# One aspartate, one strand: testing mutations on a small helical binder

The most distinctive residue at this site is an aspartate. It sits on a helix of the target, a chorismate-binding protein from Gammaproteobacteria, with greasy side chains and a tyrosine for neighbors. A binder here has to deal with a negative charge and an oily surface at once. Every structure and every outcome below is computed, not measured in a lab.

Target sequence: LSCSPELFIEFNVNKQIKTRPIKGTMPRYENKEQDLLSKQTLKNSKKDQAENVMIVDLLRNDLSIYANTGSVKTTKLFEIESFNQVHHMVSEITATLKNDINPCLLY

Starting binder sequence: DNSLTPRIPIDSDGSIRREIEGPPEKFPAFDAFAERIADRAERIRRSGLSRAELRAERERLRSAGSLEDLLVAILVLLLIYQ

A model of the two together, with the target as the first chain:
Amino acid sequence: LSCSPELFIEFNVNKQIKTRPIKGTMPRYENKEQDLLSKQTLKNSKKDQAENVMIVDLLRNDLSIYANTGSVKTTKLFEIESFNQVHHMVSEITATLKNDINPCLLY
Amino acid sequence: DNSLTPRIPIDSDGSIRREIEGPPEKFPAFDAFAERIADRAERIRRSGLSRAELRAERERLRSAGSLEDLLVAILVLLLIYQ
Repeated sequence: LSCSPELFIEFNVNKQIKTRPIKGTMPRYENKEQDLLSKQTLKNSKKDQAENVMIVDLLRNDLSIYANTGSVKTTKLFEIESFNQVHHMVSEITATLKNDINPCLLY
Repeated sequence: DNSLTPRIPIDSDGSIRREIEGPPEKFPAFDAFAERIADRAERIRRSGLSRAELRAERERLRSAGSLEDLLVAILVLLLIYQ
């Protein structure tokens, strides 16, 4: 089984959007000290952090077009999520769309 | 906290998968909307455009003034800047 680390846009009928930009990948190791070092190396990667935060800023600006003022939040920044084969650097942004916006054709 | 969420996942190889959670009969237009967004983003990804052309396409989508186009632009951004 491979749990694919996925880049998501999640949205619902309650006007909530969540997106999870992923940038940066390091291998998993069976040796616990090597595995922890792999995670720490990824967490501290300036290149991946710079690229990840650039995406975060673009997404925040995009979402702010339709979101209630103050609802665009970065809920995770440079967090390392570990999967069966890899660690990924993941950020997470959420927003609540304005009341007069319907993201679906549910009208 | 929990919601009925259509998700537009992108596999680690850059492929787009669509995953719809929740009872489908309750949200058929929502499912169709999510599928259309994913299909549009996938066509852009497979179009053979250079990275510069993909950036330009994203900017056109961002400025189009519709939520659907914005969601496509966000997904294209996620595909390009990974």

The aspartate is target D62, with L59, L63 and Y66 close by. Beside that helix runs a target strand, F8 to N12, which mixes greasy and polar residues. The binder is an 82-residue miniprotein with two short strands followed by three helices. The starting design has no confident predicted placement on the target, so it offers no contacts to compare with. Each trial modifies the current lead, and a mutation is kept only if the prediction improves.

## L70->M with Y81->H

Is any binding benefit predicted from L70->M and Y81->H, both on the binder's third helix? Yes, a plain one, and the pair becomes the current lead. The model now has a confident pose. M70 rests against target D62 and Y66, while H81 sits against I55 and its backbone hydrogen-bonds to K23. Methionine's flexible, greasy chain may suit the mixed surface around D62, but the two mutations arrive together and can't be credited separately.

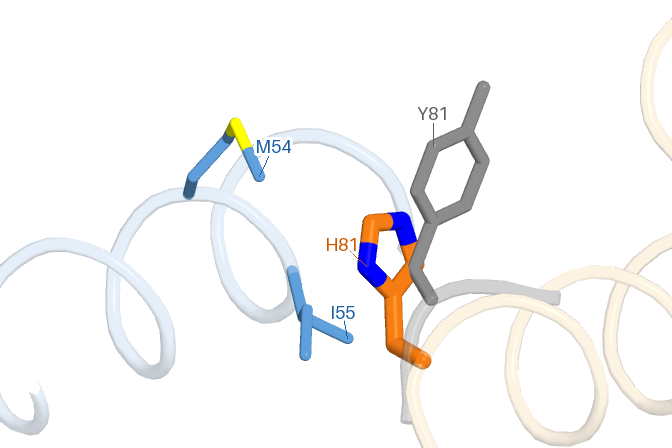
Close-up of Y81->H near target residues M54 and I55, with the old side chain gray, the new one orange and the target's residues blue. Throughout, dashed lines are the polar contacts of just the one model drawn; a bond that most other predictions lack is treated as absent in the text.

## R62->E with L67->Y

Do R62->E, on helix 2, and L67->Y, at the start of helix 3, compromise predicted binding relative to the current lead? Yes, plainly, and the lead stays. In the lead, R62 forms a salt bridge with target D62, and L67 nestles against Y66 and L97. The double mutant has no confident pose. Glutamate would place a negative charge near a negative D62, a likely reason for the loss, though tyrosine's part can't be separated out.

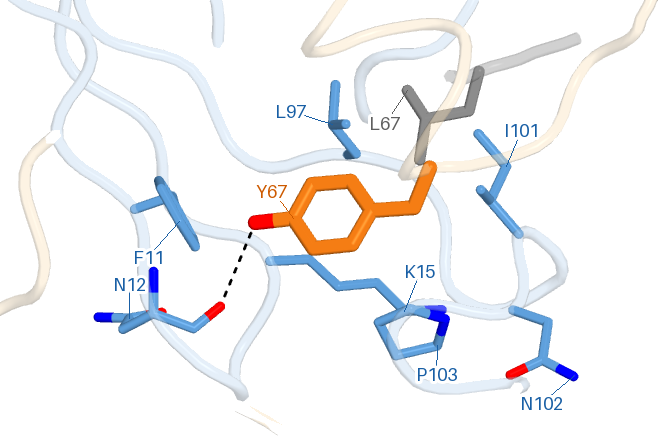
Close-up of L67->Y, with target residues including F11, L97 and I101.

## L4->N with M70->F

What's the predicted verdict on L4->N, in the loop before the first strand, and M70->F, on helix 3? Unfavorable: binding is expected to weaken, and the lead is unchanged. L4 had no steady target contact, whereas M70 touched D62 and Y66. With both mutations the confident pose disappears. Phenylalanine is bulkier and more rigid than methionine, which may matter here, but the pairing leaves the cause open.

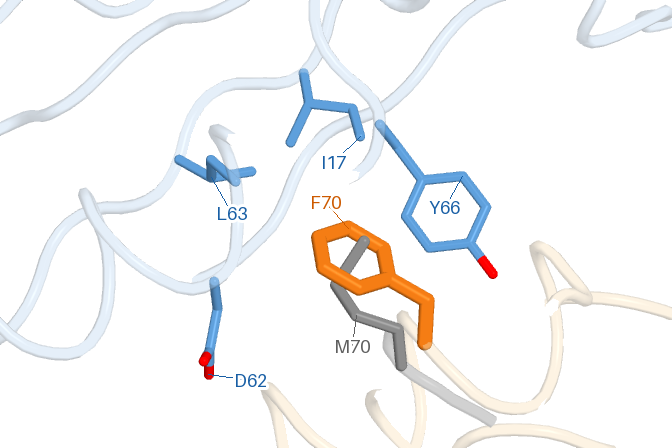
Close-up of M70->F, with target residues I17, D62, L63 and Y66.

## R45->S with M70->L

Does the variant with R45->S, on helix 1, and M70->L, on helix 3, gain or lose predicted affinity for the target? It loses affinity, so the lead holds. Yet L70 still touches D62 and Y66, and residue 45 has no steady target contact before or after. The losses are elsewhere: binder F30 leaves N12 and V13, and F33 leaves P103. The contacts at the mutated positions don't explain the result.

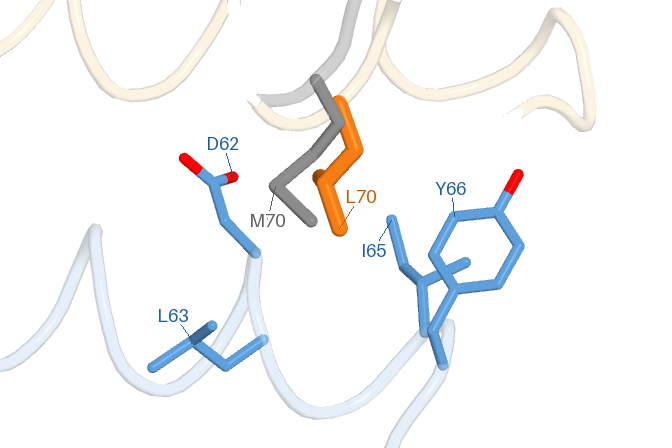
Close-up of M70->L, with target residues D62, L63, I65 and Y66.

## R45->Y with L77->F

Is there any predicted binding benefit from R45->Y, on helix 1, and L77->F, on helix 3? None; the pair is a liability and is dropped. Y45 finds no steady contact, just like R45. L77 sat against target L58 and L59, while F77 meets I55 and L58 instead. Binder T5 gains F11 and R7 gains a salt bridge with E10, but neither rescues the prediction. The larger aromatic ring may fit less well at 77, though it wasn't tested alone.

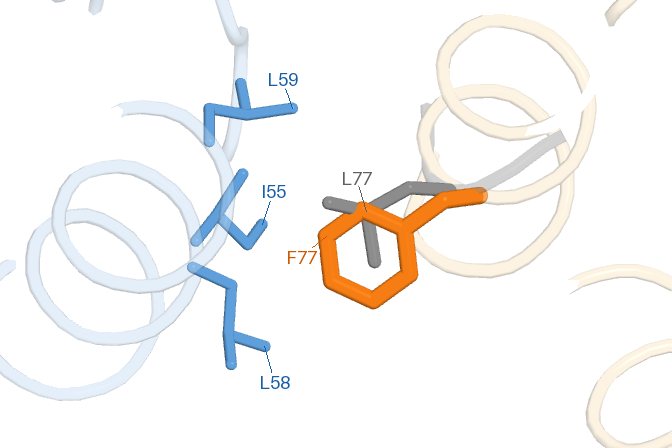
Close-up of L77->F, with target residues I55, L58 and L59.

## L78->I

Does L78->I, on helix 3, compromise predicted binding relative to the current lead? Yes, and the lead stays in place. L78 lies against target L7 and P21; with isoleucine, the confident pose is gone. The two side chains are equally greasy and the same size, so shape is the likelier culprit: isoleucine branches closer to the backbone.

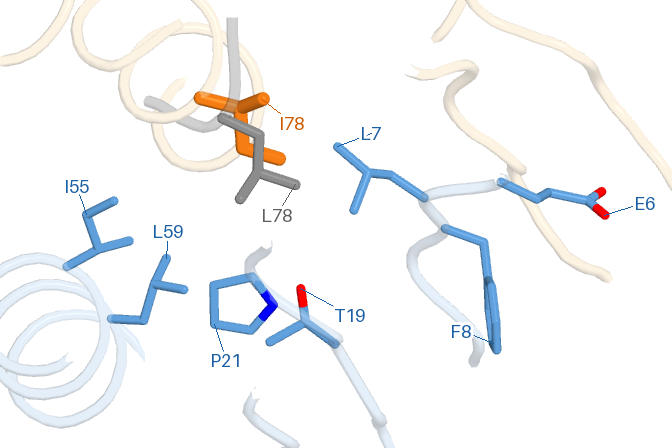
Close-up of L78->I, with target residues including L7, F8 and P21.

## A29->K with I37->A

What's the predicted verdict on A29->K and I37->A, both on helix 1? Unfavorable, with weaker binding expected, so neither is kept. Small A29 sat against target C104, and I37 against F11. Neither contact survives in a confident pose. Lysine brings length and charge to a snug spot, and alanine gives up greasy surface facing F11. Either could hurt, and the trial can't say which does.

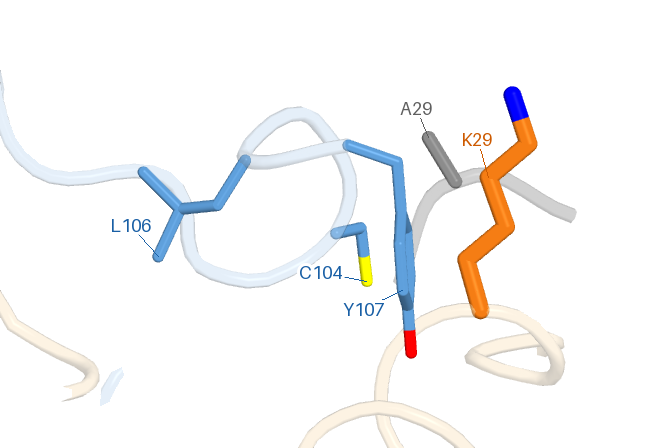
Close-up of A29->K, with target residues C104, L106 and Y107.

## R45->W

Does the R45->W variant, changed only on helix 1, gain or lose predicted affinity? Neither; it is about level with the current lead, which stays as it is. Arginine made no steady target contact at this position, and tryptophan makes none either. A new salt bridge between binder R7 and target E10 brings no visible gain. Position 45 probably lies too far from the interface to matter much.

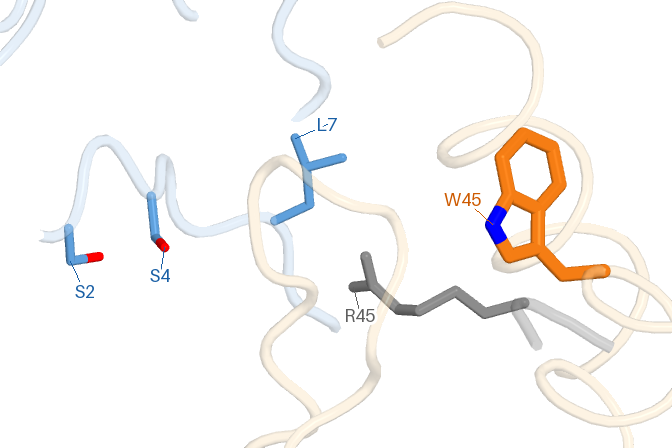
Close-up of R45->W, with target residues S2, S4 and L7.

## P9->A with S12->A

Is any binding benefit predicted from P9->A, in the first strand, and S12->A, in the loop after it? Yes, a plain one, and this pair becomes the current lead. The whole pose shifts. A9 lightly brushes target L7, I9 and E10. A12 touches F8 and pairs with E6, backbone to backbone. T5 reaches N12, and P6 pairs with V13, while F30 and F33 give up C104 and P103. Losing proline's rigid ring may let the strand settle better, but the credit belongs to the pair.

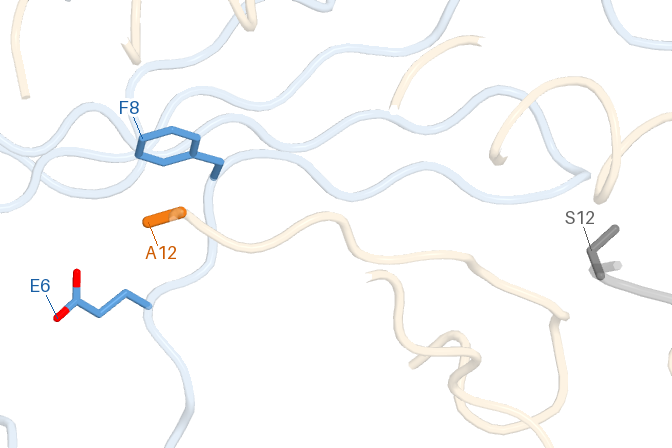
Close-up of S12->A, with the old binder laid onto the new pose and target residues E6 and F8 drawn.

## I74->K

Does I74->K, in the middle of helix 3, compromise predicted binding relative to the current lead? Yes, by a large margin, and it is discarded. I74 sat against target L59, D62 and L63. K74 keeps the two leucines and adds I9 but loses D62, and no salt bridge appears. Further along the helix, L78 leaves P21 and L79 leaves F8. A charged group among greasy neighbors is the probable problem.

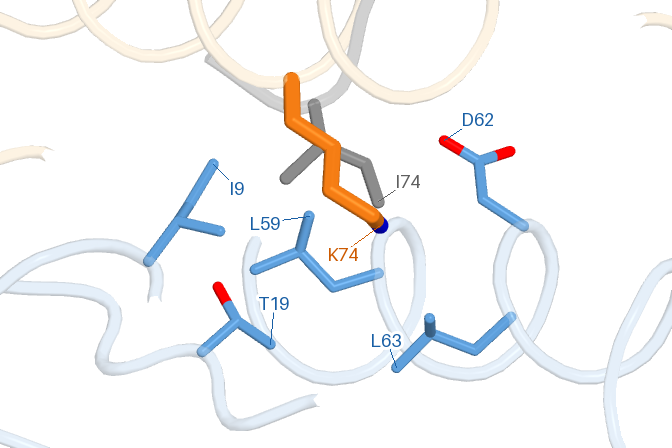
Close-up of I74->K, with target residues I9, T19, L59, D62 and L63.

## R62->Q with L67->Y

What's the predicted verdict on R62->Q, on helix 2, with L67->Y, on helix 3? Neutral: binding is expected to be about the same, and the lead isn't replaced. Q62 swaps the salt bridge with target D62 for a hydrogen bond. Y67 keeps L97, adds I101 and leaves Y66. Glutamine is polar but uncharged, so it can still partner D62 without repelling it. The tyrosine is at least tolerated in this pairing.

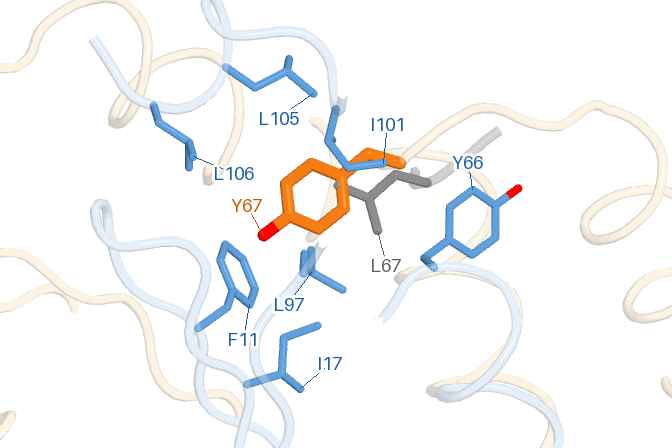
Close-up of L67->Y, with target residues including Y66, L97 and I101.

## P6->I

Does the P6->I variant, changed only in the first strand, gain or lose predicted affinity for the target? It gains, and by a large margin, so I6 enters the current lead. The pose shifts again. Residue 6 now pairs its backbone with target F11 instead of V13, and L4 takes over V13. R7 forms a salt bridge with E6, and T5 touches E10. In exchange, I8 and I10 give up their backbone bonds to F11 and F8. Proline's ring restricts how a strand can pair, and isoleucine probably lifts that limit.

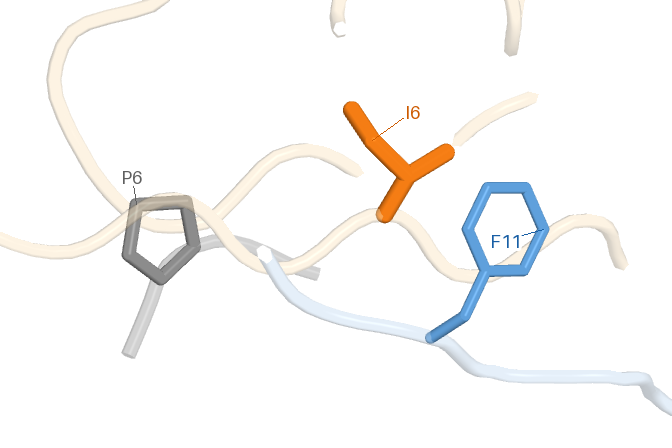
Close-up of P6->I, with the old binder laid onto the new pose and target residue F11 drawn.

## T5->A with L78->I

Is there any predicted binding benefit from T5->A, in the first strand, and L78->I, on helix 3? None; the double mutant is expected to bind less well, and the lead remains. A5 keeps target N12 but loses E10. I78 keeps L7 but loses F8 and P21. H81 gains a backbone hydrogen bond to K23, which doesn't make up the difference. Both new side chains cover less of the target, a plausible shared cause.

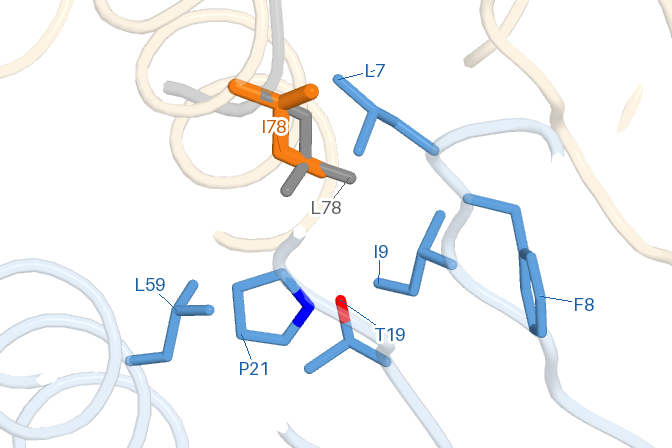
Close-up of L78->I, with target residues including L7, F8 and P21.

## N2->V with F33->W

Do N2->V, near the binder's start, and F33->W, on helix 1, compromise predicted binding relative to the current lead? No, the variant roughly matches it, and the lead stays. N2 made only a glancing contact with target V13, and V2 makes none. W33 keeps F11 and trades L106 for L105, while F30 picks up L106. One large aromatic stands in for another, which may be why so little changes.

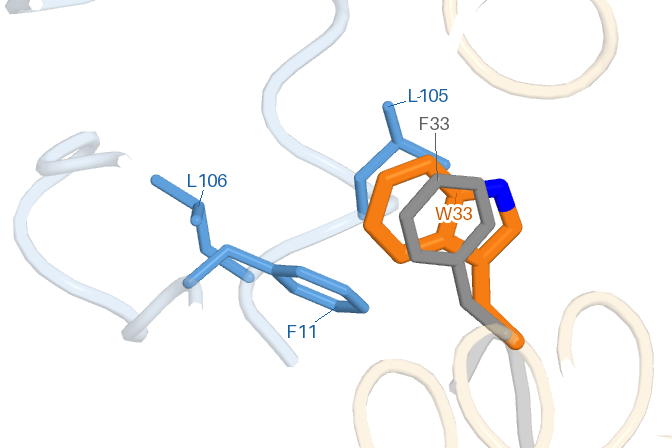
Close-up of F33->W, with target residues F11, L105 and L106.

## R58->I

What's the predicted verdict on R58->I, on helix 2? Unfavorable, with plainly weaker binding expected, so arginine stays. R58 forms a salt bridge with target D62, and I58 has no steady target contact at all. Isoleucine can't answer a negative charge, which is the likely reason for the loss. R62 still has its own salt bridge to D62, but that isn't enough to hold the prediction level.

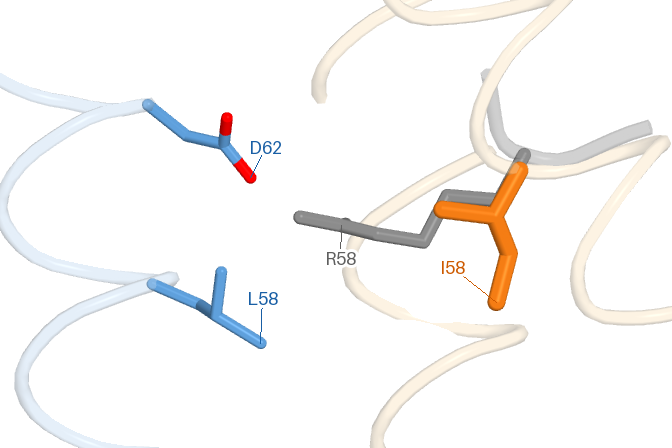
Close-up of R58->I, with target residues L58 and D62.

## M70->F with I74->T

Does the variant with M70->F and I74->T, neighbors one turn apart on helix 3, gain or lose predicted affinity? It loses a great deal, and the lead is kept. F70 holds on to target D62 and Y66 and even adds L63. T74 keeps only I9, letting go of L59, D62 and L63. Threonine is smaller and more polar than isoleucine, so the lost greasy contact may weigh most, though the two aren't separated.

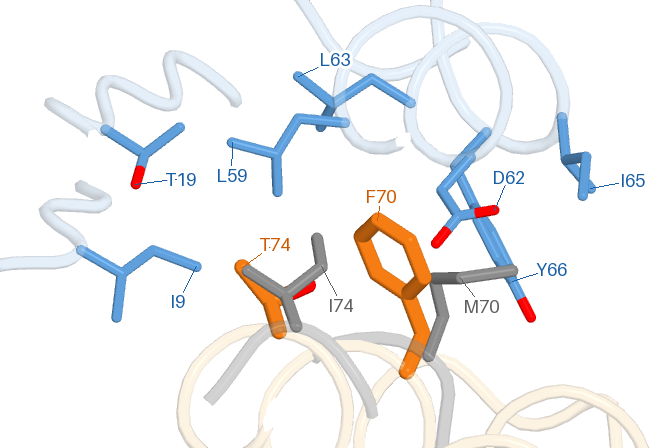
Close-up of I74->T and M70->F, with target residues including L59, D62, L63 and Y66.

## E19->K with L75->I

Is any binding benefit predicted from E19->K, in the second strand, and L75->I, on helix 3? No benefit and no harm, so the lead carries on unchanged. E19 sat near target E6, like charge beside like charge; K19 removes that clash but makes no steady contact. I75 keeps I9 and adds F8. Meanwhile R7 loses its salt bridge with E6, which may offset the relief.

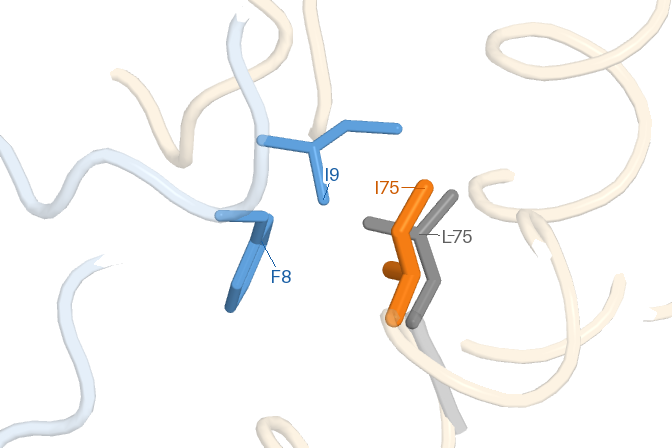
Close-up of L75->I, with target residues F8 and I9.

## A9->Y

Does A9->Y, in the first strand, compromise predicted binding relative to the current lead? Yes, and alanine stays. Y9 still touches target E6, as A9 did, but binder R7 and R17 both lose their salt bridges with E6, and R7 also leaves F8. I6 gains F11 in return. Tyrosine's bulk probably crowds the arginines away from the acid.

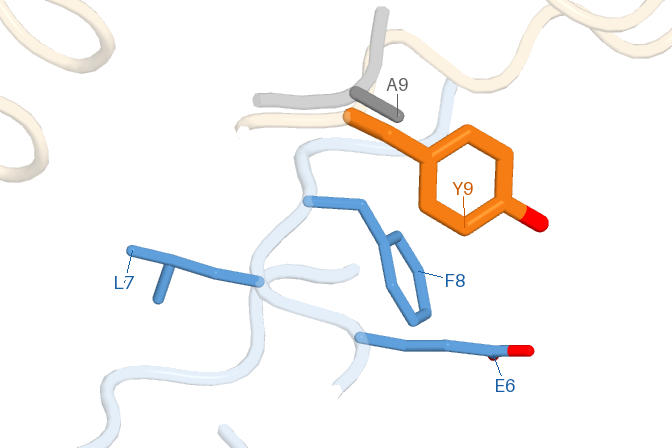
Close-up of A9->Y, with target residues E6, L7 and F8.

## The overall best

The best design overall is the one that gained P6->I. It also carries L70->M, Y81->H, P9->A and S12->A, and it is predicted to be far better than the start.

Final binder sequence: DNSLTIRIAIDADGSIRREIEGPPEKFPAFDAFAERIADRAERIRRSGLSRAELRAERERLRSAGSLEDMLVAILVLLLIHQ

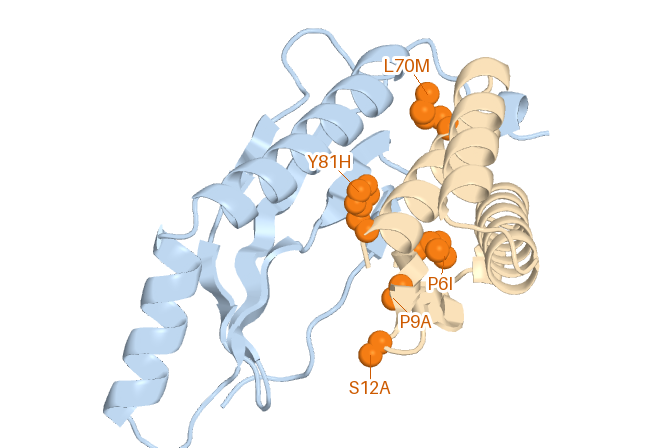
The whole final complex, with the target pale blue, the binder pale orange and the side chains that differ from the start shown as orange spheres.

## What this target wants from a binder

Around target D62, the predictions favor positive charge. R58 and R62 both form salt bridges with it, and R58->I alone is costly. At 62, glutamine passes and glutamate fails, each alongside L67->Y, so avoiding a negative charge there is sensible but not proven.

Helix 3 needs greasy side chains of the right shape. I74 bridges I9, L59, D62 and L63, and lysine there is very costly. L78 should stay leucine, since isoleucine loses both alone and in company. M70 is the favored choice over leucine and phenylalanine, though each replacement was tested with a partner. L77 likewise looks better than phenylalanine, with the same doubt.

The first strand needs to pair with the target's strand. Isoleucine at 6 is strongly favored over proline. Position 9 wants something small: alanine arrived in a winning pair, and tyrosine loses. That leaves room for R7 and R17 to meet E6, with R7 also reaching E10.

On helix 1, a large aromatic at 33 suits F11 and its neighbors. Position 45 makes no steady contact, and even tryptophan there changes little, so effort is better spent elsewhere. Above all, the predictions warn against burying charge among the leucines and against crowding the acids that the arginines need to reach.